The target was the bacterial hydrogenase maturation factor HypB.

Target sequence: MCQTCGCGGHRASDSETVTVLENLLAENDRVASHVREHFNQHGVLAVNLMSSPGSGKTALLEATVKALPAGVRAAVVVGDLETENDADRIRRHGVPAVQITTGVTCHLDAVMVHDALHDLSLADIDILFIENVGNLVCPADFDLGHHKNVVLLSVTEGDDKPEKYPVMFRASDLVLVTKADLLPFIEEFDPERARRSIARVRGEGAVVDVSSKKGEGMAAWADWLVSQLADLRRQYPKDGKAHGHSHDHDEVAADHSHVHEHDHAHGHHHHHHEHGHSHA

Starting minibinder sequence: MTLEETIQDLKNRIESFMEFLEEQMERGKKLSEEKKEKLAASLALHQHIHEKNLAKTVEDYLAQ

All structures and binding outcomes here were computed predictions, with no measured affinities behind them.

The first mutant, p.Asn12Asp, replaced a residue in binder helix 1 that hydrogen-bonded to the backbone of target Lys164 and rested against Tyr165. The predicted binding outcome, compared with the start, was a wash, so the start remained the working design. Asp12 only grazed target Glu163 and Lys164, suggesting that the original hydrogen bond contributed little.

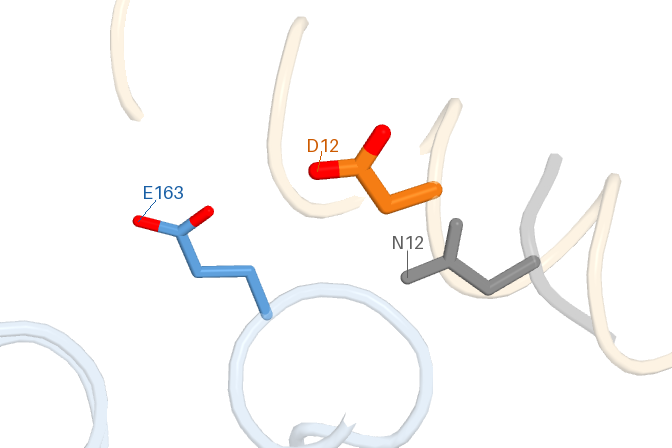
The p.Asn12Asp site is shown near target Glu163, with the old binder laid onto the new pose, the old side chain gray, the new one orange and target residues blue. Throughout, dashed lines are the polar contacts of just the one model drawn; the description keeps to bonds found in a majority of the models.

In p.Asp9Thr/p.His46Phe, the binder gave up an aspartate touching target Val167 and a helix 2 histidine touching target Cys138 and Phe142. This mutant was predicted to bind more loosely than the working design. Phe46 kept the histidine's partners and added target Cys106 and His107, while Thr9 merely brushed Pro166. The broader contact evidently did not suffice, although neither substitution could be blamed alone.

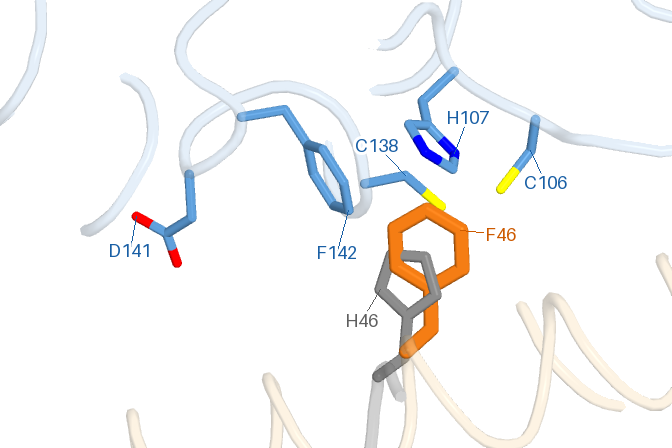
The p.His46Phe site is shown with target Cys106, His107, Cys138, Asp141 and Phe142.

The substitution p.Lys52Asn replaced a helix 2 lysine that formed a salt bridge with target Glu22. The change hurt predicted binding severely. No reliable pose emerged, but a short, neutral amide was presumably a poor replacement for a long, positive side chain facing a carboxylate.

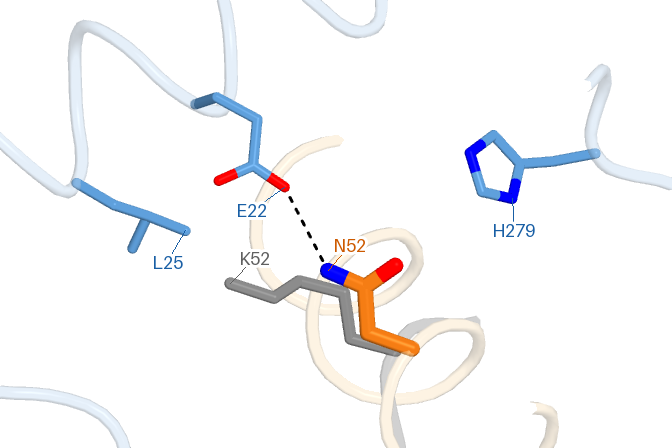
The p.Lys52Asn site is shown with target Glu22, Leu25 and His279.

The pair p.Met1Leu/p.His46Ile altered the binder's N-terminal residue, which lay against target Val167, and the histidine beside target Cys138 and Phe142. Relative to the working design, it seemed to disfavor complex formation in the model. The binder could not be placed with confidence, leaving the cause unresolved.

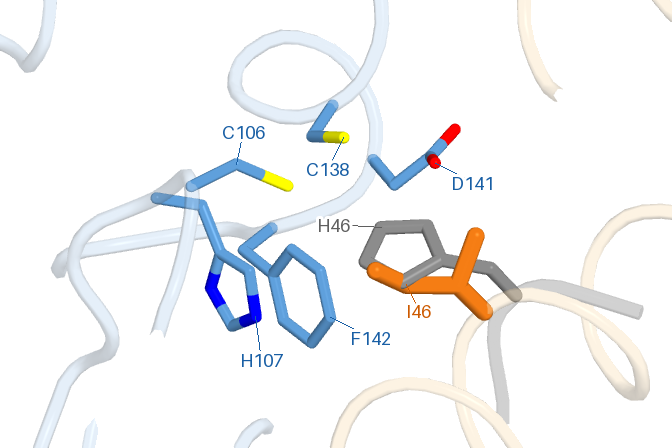
The p.His46Ile site is shown with target Cys106, His107, Cys138, Asp141 and Phe142.

In helix 1, p.Glu23Tyr replaced a glutamate that only skimmed target Leu81. Against the working design, the computed outcome was neither gain nor loss. The pose shifted and Tyr23 lightly touched target Glu82, apparently finding little surface against which to bury its ring.

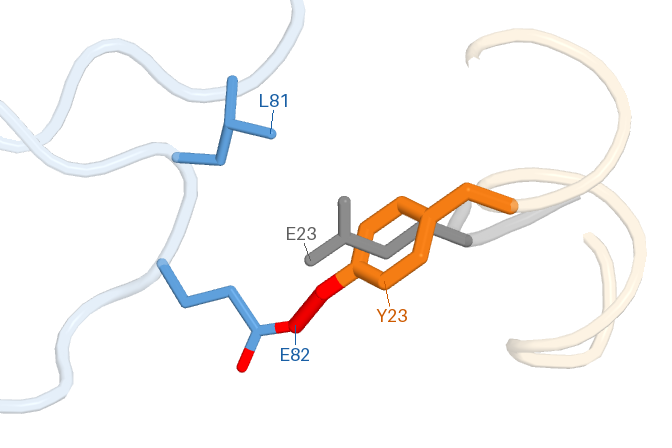
The p.Glu23Tyr site is shown with target Leu81 and Glu82.

The mutant p.Glu23Arg reversed the charge at the same position near target Leu81. Its predicted binding was on par with the working design. The pose shifted again and Arg23 found no lasting partner, consistent with a peripheral position where charge mattered little.

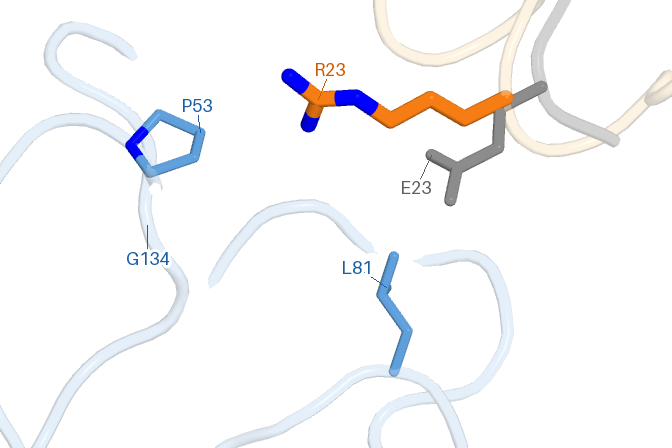
The p.Glu23Arg site is shown with target Pro53, Leu81 and Gly134.

In helix 2, p.Asn53Leu put a hydrophobic side chain in place of an asparagine that had no persistent contact with the target. The change was predicted to hurt binding greatly. No dependable pose was obtained, and the asparagine's contacts did not explain the loss.

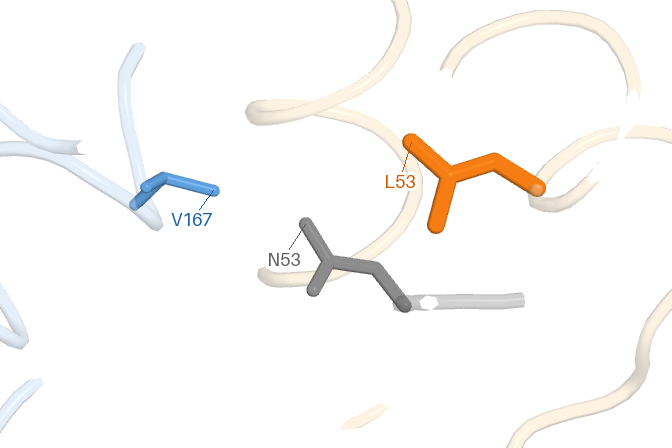
The p.Asn53Leu mutant is laid onto the earlier design's pose near target Val167.

The substitution p.Ser42Ala removed the hydroxyl from a helix 2 serine that grazed target His107. Relative to the working design, it was predicted to favor complex formation, and it was carried forward. Ala42 only brushed target Thr105, but binder Asn12 gained a hydrogen bond to the backbone of target Glu163, and binder Ser16 settled against target Lys164. The benefit may therefore have come from how the whole binder was seated.

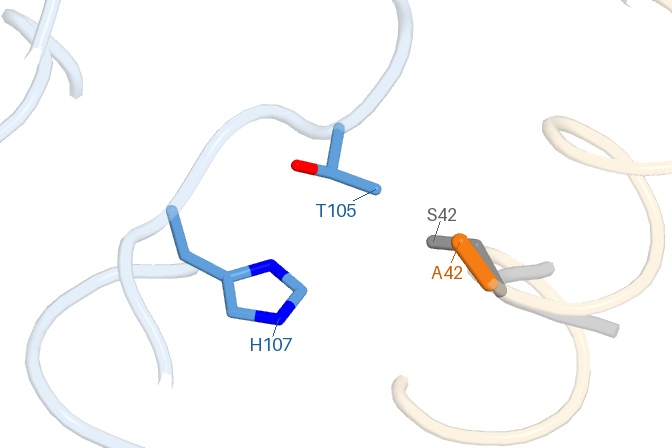
The p.Ser42Ala site is shown with target Thr105 and His107.

On this background, p.Ala44Phe enlarged a helix 2 residue in faint contact with target Leu21. The predicted outcome, compared with the working design, was a large loss. Phe44 pressed against Leu21, but the binder adopted a different pose, suggesting that the original arrangement had no room for the ring.

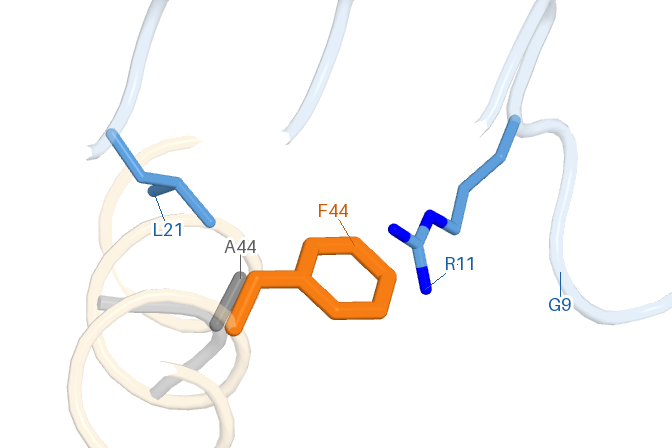
The p.Ala44Phe site is shown with target Gly9, Arg11 and Leu21.

The mutant p.Gln24His/p.Leu45Ile changed a helix 1 glutamine that skimmed target Asn135 and a helix 2 leucine nestled among target Leu21, Leu25 and Phe142. It was predicted to bind far more loosely than the working design. Its pose was uncertain. Isoleucine, which branches nearer the backbone, may have fitted the hydrophobic patch poorly, but the two substitutions were not tested separately.

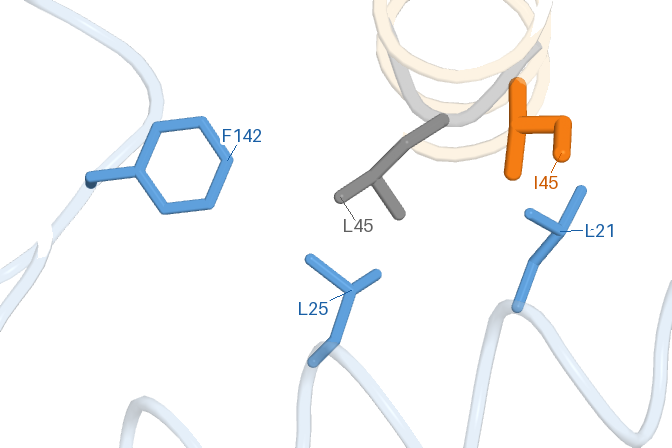
The p.Leu45Ile site is shown with target Leu21, Leu25 and Phe142, the mutant laid onto the earlier design's pose.

The pair p.Arg13Gln/p.Lys38Ala removed two positive charges. Binder Arg13, in helix 1, lay against target Pro166 and Val167 and close to Arg170, while binder Lys38, in helix 2, grazed target Val104. The change helped predicted binding, and both substitutions entered the working design. Gln13 still met Pro166 and Val167, and Ala38 still grazed Val104. Binder Asp9 and Asn53 gained contacts with target Pro166 and Val167, respectively, while binder Phe17 and Leu31 lost theirs with target Val137 and Val104. Relief of repulsion from Arg170 was a plausible reason, although neither substitution was isolated.

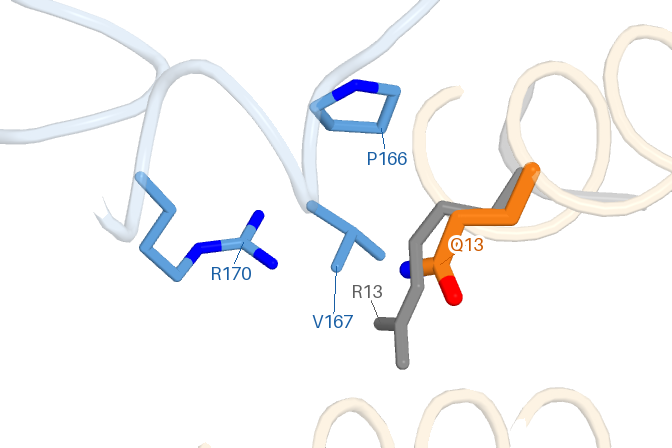
The p.Arg13Gln site is shown with target Pro166, Val167 and Arg170.

In helix 2, p.Lys35Trp/p.Thr57Gln replaced a lysine resting on target Val104 and a threonine just reaching target Arg170. Relative to the working design, the pair seemed to disfavor complex formation strongly in the model. Without a trustworthy pose, the loss could not be traced to either larger side chain.

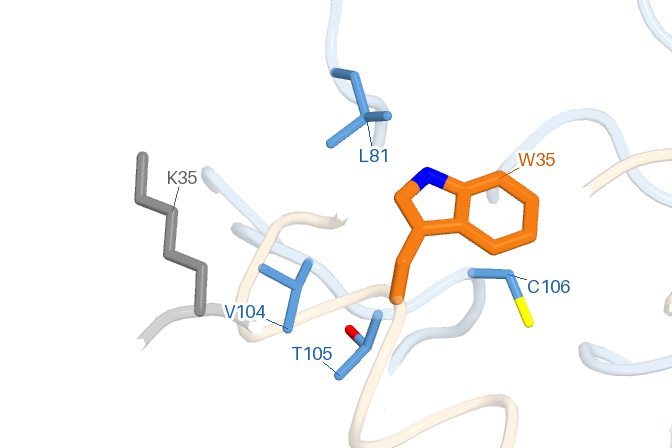
The p.Lys35Trp site is shown with target Leu81, Val104, Thr105 and Cys106, the mutant laid onto the earlier design's pose.

The substitution p.Ala42Asp introduced a carboxylate where the binder's alanine lightly touched target Thr105. The predicted binding outcome was a gain, and this mutant became the working design. Asp42 made fuller contact with Thr105, which may have helped seat helix 2 against that target loop. Elsewhere, binder Asn12 gained contact with target Pro166, and binder Lys52 with target Glu22. Binder Glu19 exchanged a salt bridge with target Lys164 for a hydrogen bond to Tyr165.

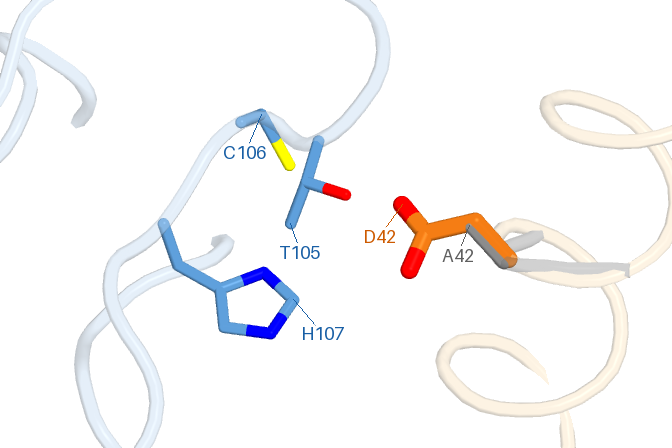
The p.Ala42Asp site is shown with target Thr105, Cys106 and His107.

The mutant p.His48Val replaced a helix 2 histidine that lay against target Leu21 and Glu22 and hydrogen-bonded to the latter. It was expected to bind more loosely than the working design. Val48 retained only the Leu21 contact, although binder Glu19 regained its salt bridge with target Lys164. Valine probably served the hydrophobic part of this site while offering nothing to the carboxylate.

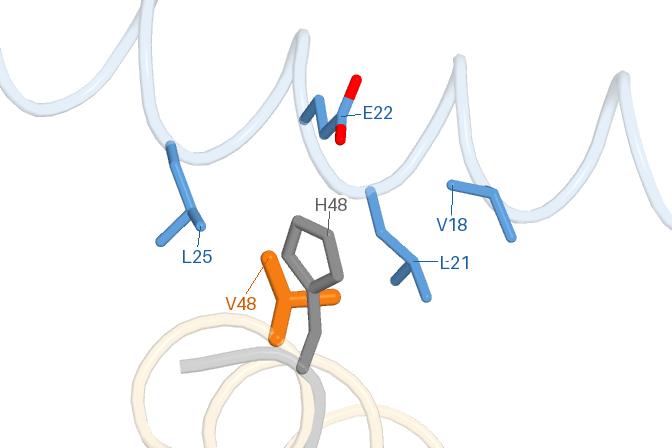
The p.His48Val site is shown with target Val18, Leu21, Glu22 and Leu25.

The pair p.Asn12Lys/p.Ser16Met lengthened two helix 1 side chains. Binder Asn12 had hydrogen-bonded to the backbone of target Glu163 and touched Glu163, Lys164 and Pro166, while binder Ser16 rested on target Tyr165. The change hurt predicted binding badly. Lys12 kept only Pro166, whereas Met16 spread across target Val137, Tyr165 and Val167. Binder Asp9 and Gln13 lost their packing against Pro166, as did binder Phe20 against target Asn135. One or both of the longer residues may have pushed the helix out of place.

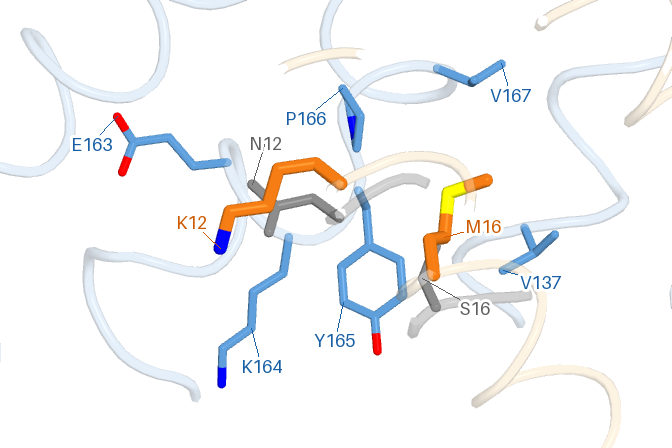
The p.Asn12Lys/p.Ser16Met sites are shown with target Val137 and Glu163 through Val167.

The substitution p.Asp9His replaced a helix 1 aspartate that touched target Pro166 and formed a salt bridge with Arg170. Relative to the working design, it was predicted to disfavor complex formation strongly. His9 met target Val201 instead, binder Glu19 lost its hydrogen bond to target Tyr165, and binder Lys52 lost its packing against target Glu22. The charge pair with Arg170 had probably helped anchor this end of the helix.

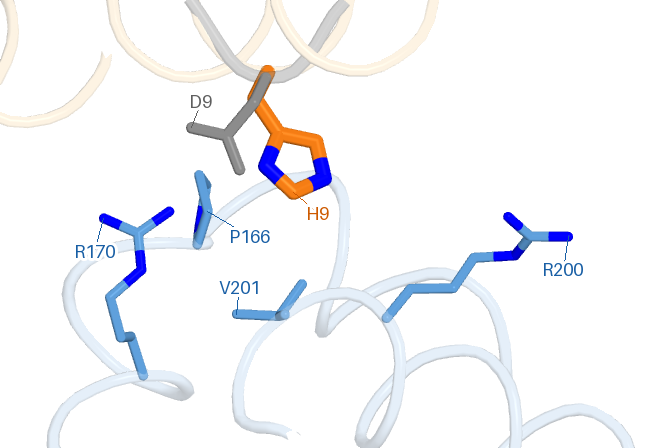
The p.Asp9His site is shown with target Pro166, Arg170, Arg200 and Val201.

The mutant p.Asn12His replaced the binder asparagine that lay against target Glu163, Lys164 and Pro166 and hydrogen-bonded to the Glu163 backbone. The predicted outcome was a wash, and the working design kept its asparagine. His12 reproduced all these contacts, suggesting that its ring could stand in for the amide.

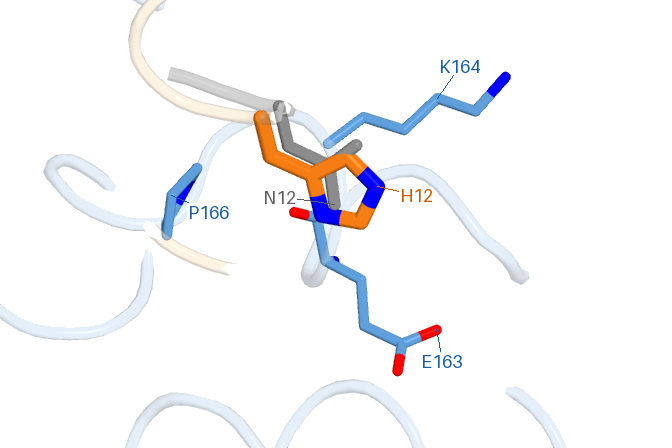
The p.Asn12His site is shown with target Glu163, Lys164 and Pro166.

The best design of the series differed from the start by p.Arg13Gln/p.Lys38Ala/p.Ser42Asp and ranked far above it in predicted binding.

Final sequence: MTLEETIQDLKNQIESFMEFLEEQMERGKKLSEEKKEALAADLALHQHIHEKNLAKTVEDYLAQ

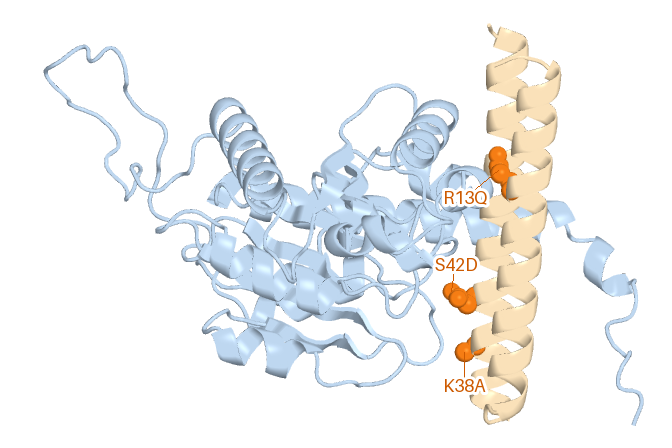
The whole final complex is shown with the target pale blue, the binder pale orange and the side chains that differ from the start as orange spheres.

The predictions favored a binder that engaged HypB with both helices. On helix 2, binder Leu45 and Ile49 covered the hydrophobic patch formed by target Leu21, Leu25 and Phe142. Beside it, target Glu22 was best served by a hydrogen-bonding histidine at binder position 48 and a positive lysine at 52. Aspartate at 42, against target Thr105, outranked alanine and serine. Binder His46 and Asn53 hydrogen-bonded to target His107 and Asp141, respectively, in the final model. Hydrophobic replacements at both fared worse, although those at 46 were tested only alongside other substitutions.

On helix 1, the predictions favored an acidic residue at position 9 facing target Arg170, and a neutral glutamine at 13 when paired with alanine at 38 in helix 2. Binder Ser16 and Glu19 met target Tyr165, the aromatic binder Phe20 lay among target Cys106, Asn135, Val137 and Cys138, and binder Arg27 and Lys35 met target Val104. Position 12 tolerated aspartate or histidine, and position 23 tolerated tyrosine or arginine. The models argued against removing the charges at 9 and 52, placing a bulky ring at 44, or lengthening 12 and 16 together.